# Antibody Fv variants against a Bacteroidaceae leucine-rich repeat domain-containing protein

Target sequence: MKRNLLFTLMALLPIVANAYNAKIDGIYYNFSGENATVTSDGTNSYTGEVVIPESVIYNGGVYRVTSIGYRAFYGCSGLTSVTIPNSVTEIGDMVFNGCSSLTSVTIPESVTSISGSAFYGCI

Starting Fv, numbered sequentially along each chain: VH: QVQLQQSGPELVRPGVSVKISCKGSGHTSDRDAVHWVRQSHVKSLEWIGVIALGSDVTNYNQRFKGKATMTVDKSSSTAYLELARLTSEDSAIYYCSRYHGTDDDVETYWGQGTTLTVSS VL: DIMLTQSPLSLPVSLGDQASISCRSSQGAVDGNGNTYLEWYLQKPGQSPKLLIYKVSNRYSGVPDRFSGSGSGTDFILKISRVEAEDLGVYYCFQLGIDTNTFGGGTKLEIK

Folding the sequences together gives this model.
């Protein structure tokens, strides 16, 4: 009986893969409400110095960057620096995992929530 | 309701600059955007750019880079459009539009327009 | 840059007629969530443009239900089921993009 294999595979689709609304000035974002979350395209695409802005314009509207999402900088071995603005209050799980070239990152006082796994494999 | 008040009409010689103002009279949010649009008899409506009222973040139509400069005075919630090196092709009505919204809710308000005439 | 082509340029009607106005985009503008940010505006003589439709098919607050927007991909349509005198003017489509925003050339709705 070959039933339900197809339905099981549907549950394994990665929710975060390609889950971004827009790429703006080299940074990937998801938008919800009036806020933006820094994310990725799933390919370890960030290198060098990344400066996260406080706000972005998306389709005519202004969004405040309030969080850095699950695995946003995951495996970005060429990432050397990240500037996190005071608008960010949350840093998600595994955000900096595998950032082997990241020499320092300053967490602003506005951050009130950091996942315990955010810094695995770096610093 | 928010009402946008633009500065009055301008008649200028070629080569000078002009600065047009756009001020809201109601409650404002630092997450509001102001769009600038012009309208001429020849080219109809053209989008110039957008500026965020709270953060000065801007995005310009490439055709207007070097021509237009958008600024905000946050203390008065007034947006400005400066136009440089004017020619007769810049003669138009210039509108500001305040935009606030998410995917489900959009609010937009327009100024009355500012007529710019550049003598030929 | 994205180009929006409207047709017809002029649409003469009798009051009570149905009207249809087309807007064609040179490229699709669907974001990563499948949303398209295309708007319709009406500009009456001597007035500022007024928003009618946002996100292809959503009527803006206070817009009568005789106005409807539809379309997908690169082809979009504004319909007016029964034209009234207050509906006369120039209609513009407007595409919100990531880098830039673009107006269509306009369609004048006028009495025959």
């Amino acid at each position: 009986m070959k039933r339900n294999l197809l339905f099981t595979l549907m549950a394994l689709l990665p929710i975060v893969a390609n889950a971004y609304n827009a790429k703006i000035d080299g940074i990937y974002y998801n938008f919800s409400g009036e806020n933006a979350t820094v994310t990725s395209d799933g390919t370890n695409s960030y290198t060098g110095e990344v400066v996260i802005p406080e706000s972005v314009i998306y389709n005519g509207g202004v969004y405040r960057v309030t969080s850095i999402g699950y695995r946003a900088f995951y495996g970005c071995s060429g990432l050397t620096s990240v500037t996190i603005p005071n608008s960010v209050t949350e840093i998600g799980d595994m955000v900096f995992n595998g950032c082997s070239s990241l020499t320092s990152v300053t967490i602003p006082e506005s951050v009130t929530s950091i996942s315990g796994s955010a810094f695995y494999g770096c610093i | 309701q928010v009402q946008l008040q633009q500065s009055g009409p301008e008649l200028v010689r070629p080569g000078v600059s002009v600065k047009i103002s756009c001020k809201g009279s109601g409650h404002t949010s630092d997450r509001d955007a102001v769009h600038w649009v012009r309208q001429s008899h020849v080219k109809s409506l053209e989008w110039i750019g957008v500026i965020a009222l709270g953060s000065d973040v801007t995005n310009y139509n490439q055709r207007f880079k070097g021509k237009a400069t958008m600024t905000v005075d946050k203390s008065s919630s007034t947006a400005y459009l400066e136009l440089a090196r004017l020619t007769s092709e810049d003669s138009a009505i210039y509108y500001c539009s305040r935009y606030h919204g998410t995917d489900d809710d959009v609010e937009t308000y327009w100024g009355q327009g500012t007529t710019l005439t550049v003598s030929s | 840059d994205i180009m929006l082509t409207q047709s017809p340029l002029s649409l003469p009607v009798s009051l009570g007629d149905q009207a249809s106005i087309s807007c064609r985009s040179s490229q699709g503008a669907v974001d990563g969530n499948g949303n398209t940010y295309l708007e319709w505006y009406l500009q009456k003589p001597g007035q500022s443009p007024k928003l009618l439709i946002y996100k292809v098919s959503n009527r803006y607050s206070g817009v009568p239900d005789r106005f409807s927007g539809s379309g997908s991909g690169t082809d979009f349509i504004l319909k007016i089921s029964r034209v009234e005198a207050e509906d006369l003017g120039v209609y513009y489509c407007f595409q919100l993009g990531i880098d830039t925003n673009t107006f269509g050339g306009g369609t004048k709705l006028e009495i025959k």

All structures here are computed, and all binding changes come from a model's assessment of those structures, not from measurement.

## Heavy-chain A33S and Y99L

According to the prediction, the A33S/Y99L variant binds far worse than the template, the best design so far and at this point the starting Fv. Heavy-chain A33, in CDR-H1, grazes target G60 and V62, while Y99, in CDR-H3, rests on target G60 and G61. Leucine may cover these glycines less well than a flat ring, but the variant has no reliable pose and neither mutation is isolated.

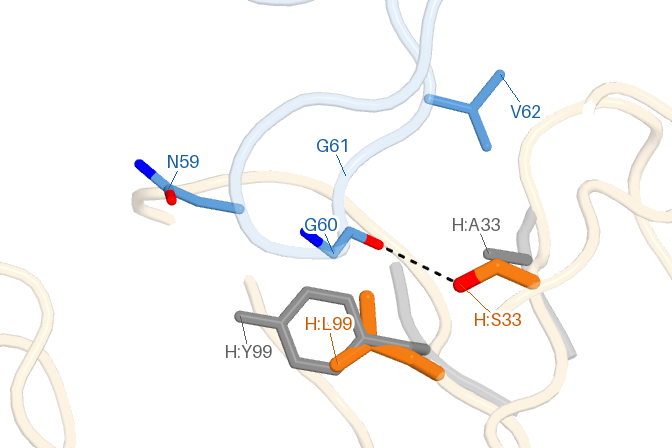
Heavy-chain A33S and Y99L near target N59–V62, with old side chains gray, new ones orange and target residues blue. Dashes in these pictures mark polar contacts in a single prediction; only those that persist from model to model count as bonds in the text.

## Heavy-chain A52I

The A52I variant shows sharply reduced predicted binding. The alanine, in CDR-H2, sits against target V62, and with isoleucine the complex cannot be modelled confidently. Although both are hydrophobic, a branched side chain probably needs more room than this contact offers.

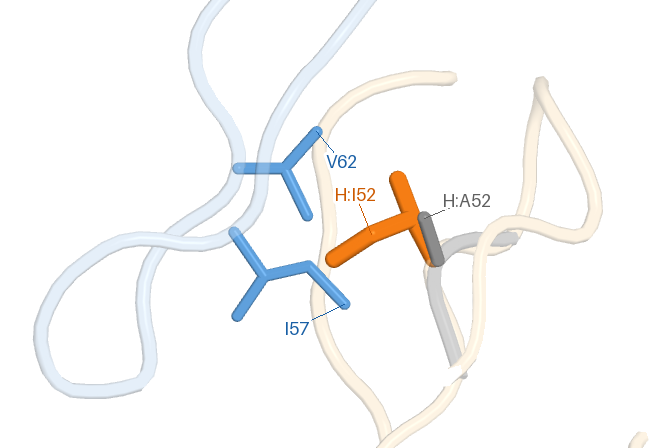
Heavy-chain A52I laid onto the template's pose, beside target I57 and V62.

## Heavy-chain G101Y and light-chain I98W

Together, G101Y and I98W make predicted binding much weaker. Heavy-chain G101, in CDR-H3, only brushes target Y63, and light-chain I98, in CDR-L3, lies loosely against target A22–I24 and N59. No dependable pose emerges, so it is unclear whether one new aromatic side chain or both are responsible.

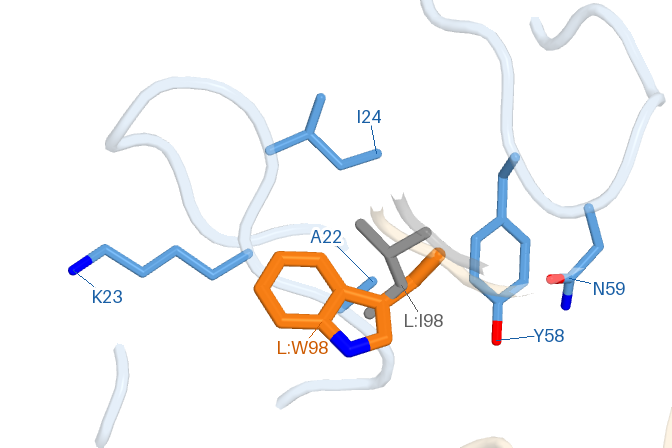
Light-chain I98W near target A22–I24, Y58 and N59.

## Heavy-chain A33W and light-chain N33S

The model has this variant binding about as well as the template. Heavy-chain W33 reaches further than alanine, packing on target E34 and G61–Y63 and hydrogen bonding to the V62 backbone. Light-chain S33, in CDR-L1, lacks the asparagine's hydrogen bond to target N21. The pose shifts, adding packing by heavy-chain W47, V50 and A52 but costing heavy-chain R31 its bonds to target E34 and N35. Gains and losses seem to cancel, and the template is retained.

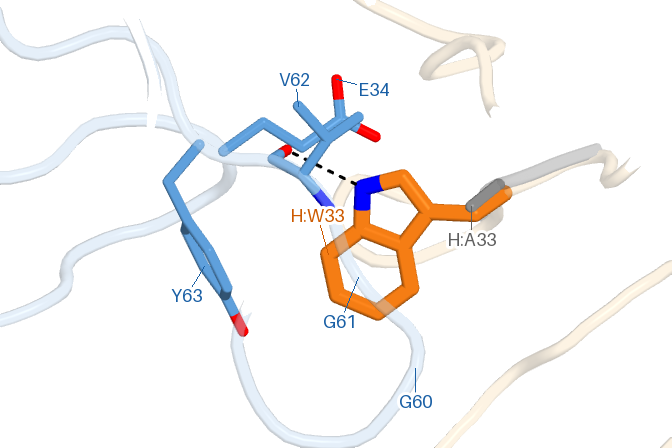
Heavy-chain A33W near target E34 and G60–Y63, with the old binder laid onto the new pose.

## Heavy-chain R31N and light-chain G32Y

The R31N/G32Y variant shows essentially unchanged predicted binding and is not kept. Heavy-chain R31, in CDR-H1, forms a salt bridge with target E34 and a hydrogen bond with N35, but lies near the like-charged target R64. Asparagine removes both attraction and repulsion, hydrogen bonding to E34 and touching V62. In CDR-L1, light-chain Y32 exchanges glycine's backbone hydrogen bond with target N21 for packing along Y20–A22.

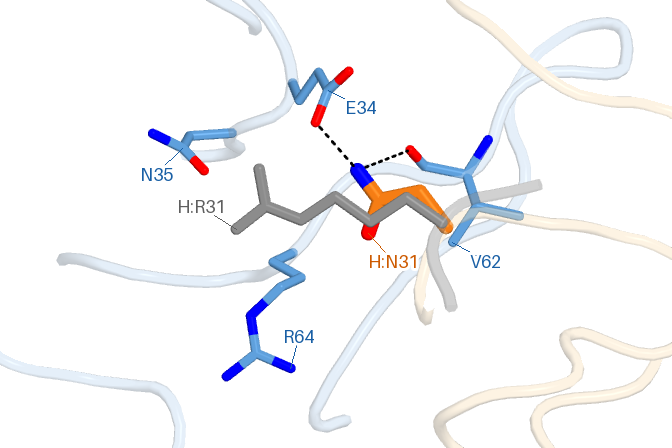
Heavy-chain R31N among target E34, N35, V62 and R64.

## Heavy-chain Y99F and light-chain Y37W

Y99F with Y37W makes computed binding weaker. Heavy-chain Y99 loses its hydroxyl, and the ring of light-chain Y37, which lies on target N59 from CDR-L1, is enlarged. Both positions meet the target's N59–G61 turn, where aromatic character alone appears insufficient. The pose is uncertain, and either mutation could account for the loss.

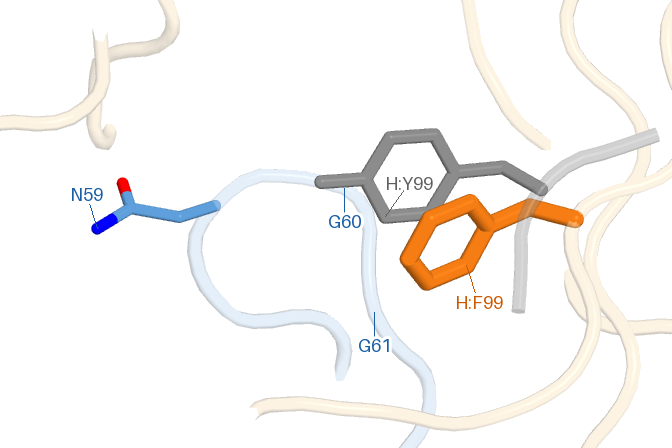
Heavy-chain Y99F beside target N59, G60 and G61.

## Light-chain L96E

The L96E variant is predicted to bind far worse than the template. This CDR-L3 leucine packs against target N59. Glutamate yields no trustworthy pose, plausibly because it would bury a charge, with no countercharge, where a nonpolar side chain had been.

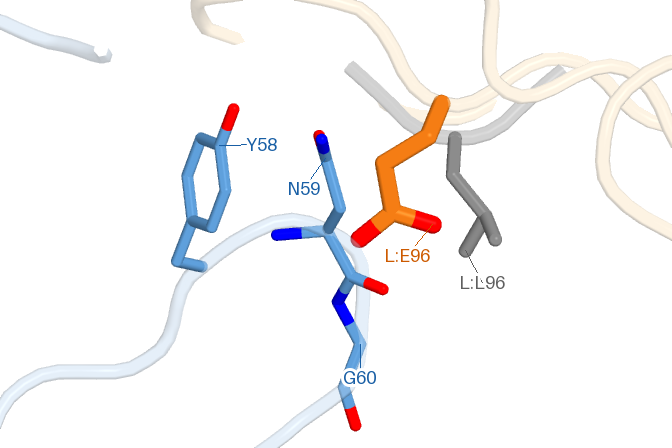
Light-chain L96E laid onto the template's pose, near target Y58–G60.

## Heavy-chain T102N

The T102N variant shows little change in modelled binding. The CDR-H3 threonine lies against target G33 and E34. Asparagine stays on G33, hydrogen bonds to its backbone and trades E34 for target Y63. Either small polar residue seems to suit this loop, and threonine remains.

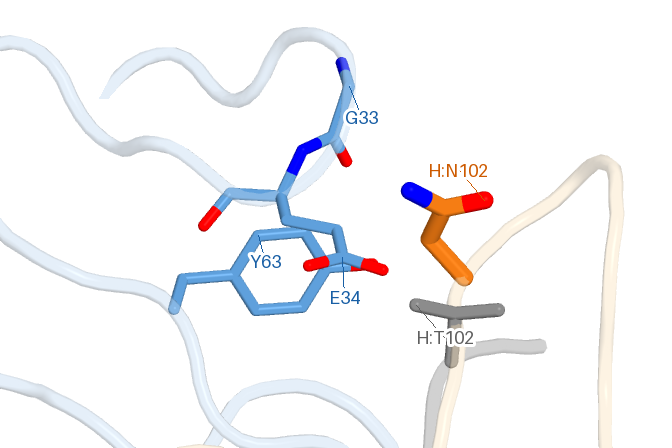
Heavy-chain T102N near target G33, E34 and Y63.

## Light-chain Y37L

Y37L makes predicted binding weaker, and the resulting pose is doubtful. This single mutation removes the ring that covers target N59. Together with the earlier tryptophan variant, it suggests that tyrosine's particular size and shape suit the site.

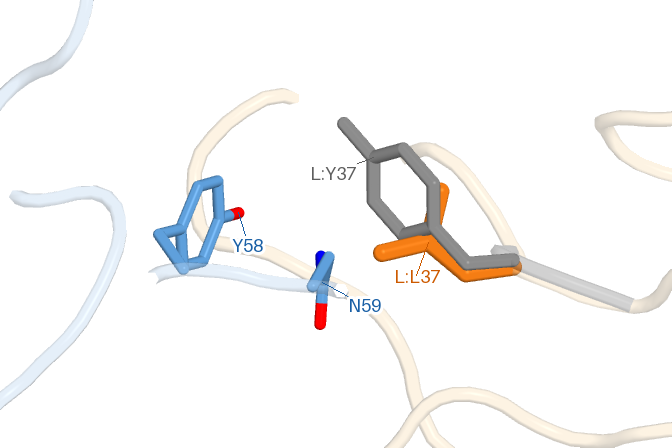
Light-chain Y37L laid onto the template's pose, beside target Y58 and N59.

## Heavy-chain R31K

According to the prediction, the R31K variant binds worse than the template, with no well-defined pose. Lysine keeps the charge but may be unable to engage target E34 and N35 together as arginine does, while still being repelled by target R64. The tolerated variant carrying uncharged asparagine also suggests that positive charge is not sufficient explanation for this position's preferences.

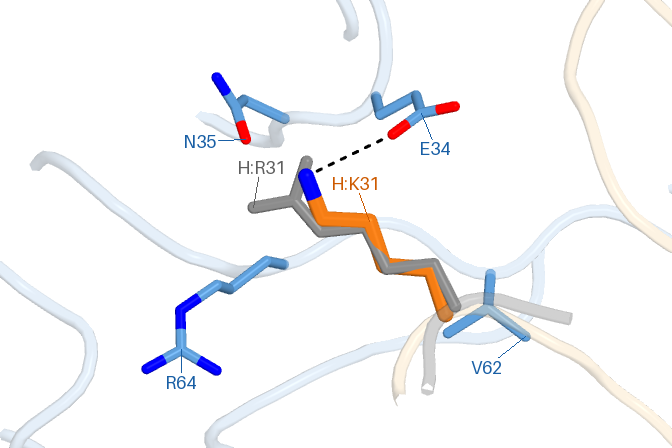
Heavy-chain R31K among target E34, N35, V62 and R64.

## Heavy-chain V57L

The V57L variant shows improved predicted binding and becomes the template. In CDR-H2, valine touches only target I57, whereas leucine lies along the strand from S55 to I57. Its longer reach probably buries more of this largely nonpolar surface. Elsewhere, heavy-chain D103 gains packing on target S32 and hydrogen bonds to the G33 backbone.

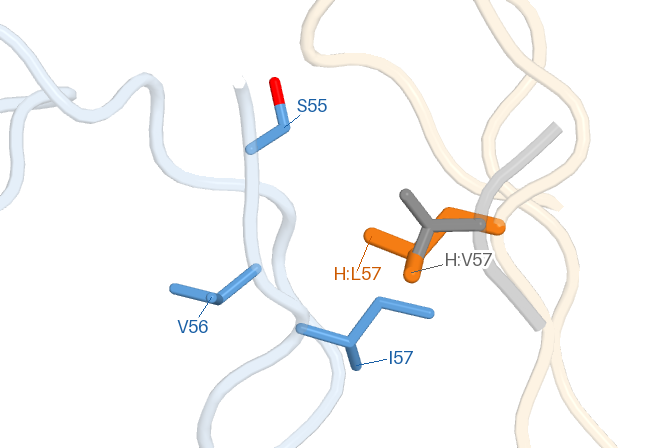
Heavy-chain V57L against target S55, V56 and I57.

## Light-chain D31Y

D31Y makes computed binding much weaker than that of the V57L template. The CDR-L1 aspartate hydrogen bonds to target N21 and Y58, while tyrosine only packs on A22 and Y58. The pose shifts, and heavy-chain D103 loses its new contacts. The short hydrogen-bond acceptor likely helps to position the whole Fv.

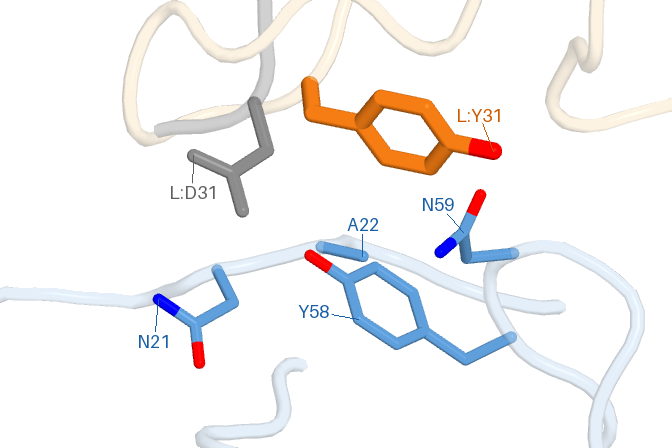
Light-chain D31Y near target N21, A22, Y58 and N59.

## Light-chain N33W

The model has the N33W variant binding far worse than the template. In the current template, the asparagine packs on target Y20 and N21 and hydrogen bonds to target N30. Tryptophan gives no credible pose, perhaps because its rigid bulk fits poorly in this polar site.

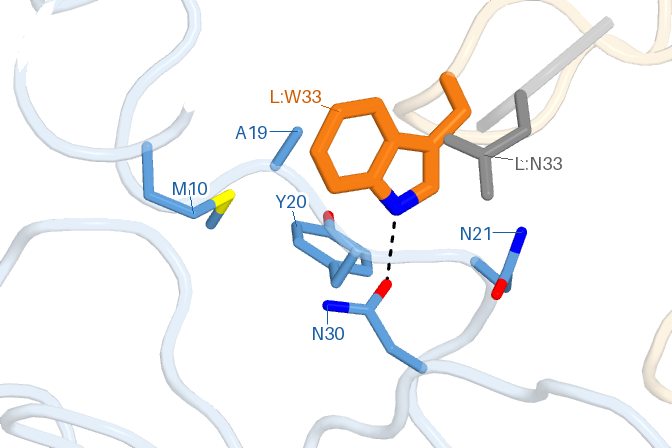
Light-chain N33W near target M10, A19–N21 and N30.

## Heavy-chain G101R

The G101R variant shows improved predicted binding and is carried forward. Where glycine hardly reaches target Y63, arginine hydrogen bonds to it and to the backbone of target Y58 and N59, while packing on N59. A long, flexible donor appears well suited to these acceptors, which the earlier tyrosine could not have served in the same way.

Light-chain L96 also gains a backbone hydrogen bond to target N59, and heavy-chain R31 gains packing on target V62. In exchange, heavy-chain T102 and D103 loosen their hold on target G33, and light-chain D31 loses its bond to target N21.

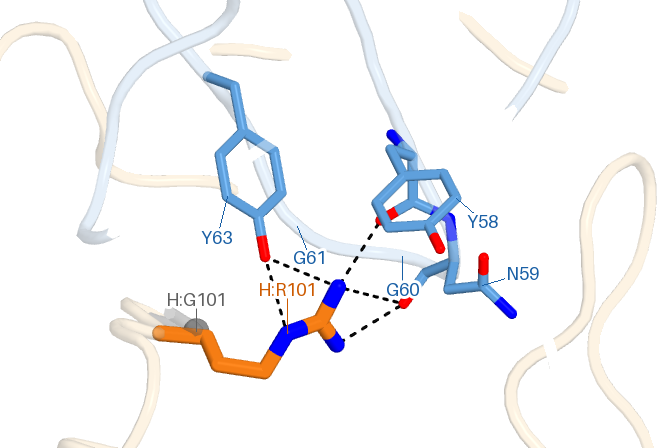
Heavy-chain G101R near target Y58–G61 and Y63.

## Heavy-chain D105T and light-chain N33Q

D105T with N33Q makes predicted binding stronger, and both mutations are kept. Heavy-chain position 105, in CDR-H3, has no persistent target contact with either residue. Light-chain N33, now bonded to target N21, gives way to a glutamine that reaches the target N18 backbone and packs on Y20 and N21. Light-chain D31 regains its bond to N21, and light-chain G32 adds a backbone bond to N18. The visible gains cluster in CDR-L1, but an indirect contribution from removing the charge at 105 cannot be excluded.

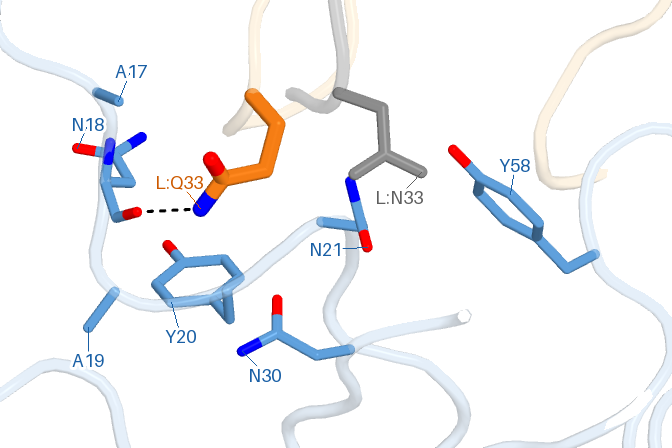
Light-chain N33Q near target A17–N21, N30 and Y58.

## The resulting design

The best design combines heavy-chain V57L, G101R and D105T with light-chain N33Q. It is predicted to bind far better than the starting Fv, although confidence in its interface is only moderate.

Final sequence: VH: QVQLQQSGPELVRPGVSVKISCKGSGHTSDRDAVHWVRQSHVKSLEWIGVIALGSDLTNYNQRFKGKATMTVDKSSSTAYLELARLTSEDSAIYYCSRYHRTDDTVETYWGQGTTLTVSS VL: DIMLTQSPLSLPVSLGDQASISCRSSQGAVDGQGNTYLEWYLQKPGQSPKLLIYKVSNRYSGVPDRFSGSGSGTDFILKISRVEAEDLGVYYCFQLGIDTNTFGGGTKLEIK

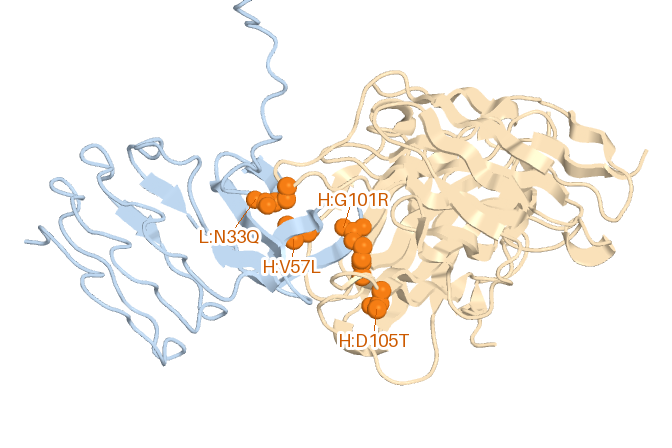
The final complex, with the target pale blue, the binder pale orange and side chains that differ from the start as orange spheres.

## What the predictions favor

The interface centers on the target's S55–R64 strands and their intervening turn. Along the strands, the predictions favor nonpolar side chains of matched size: leucine at heavy-chain 57, valine at 50 and a small alanine at 52. Around the turn, they favor a long hydrogen-bond donor, arginine, at heavy-chain 101, with heavy-chain H35 and Y99 and light-chain Y37 and L96 retained. The evidence for Y99 comes only from paired mutations.

The flanks call for polar residues. Heavy-chain R31, H100, T102 and D103 meet target S32–N35, and heavy-chain D30 pairs with target R64. On the other side, light-chain D31 bridges target N21 and Y58, and a flexible amide at light-chain 33 suits target N18–N21.

The mutations to avoid are branched bulk at heavy-chain 52, lysine at heavy-chain 31, a negative charge at light-chain 96, leucine at light-chain 37 and large aromatics at light-chain 31 or 33. No variant that introduces an aromatic residue improves predicted binding, whereas each improved variant extends a flexible side chain toward target surface of matching chemistry.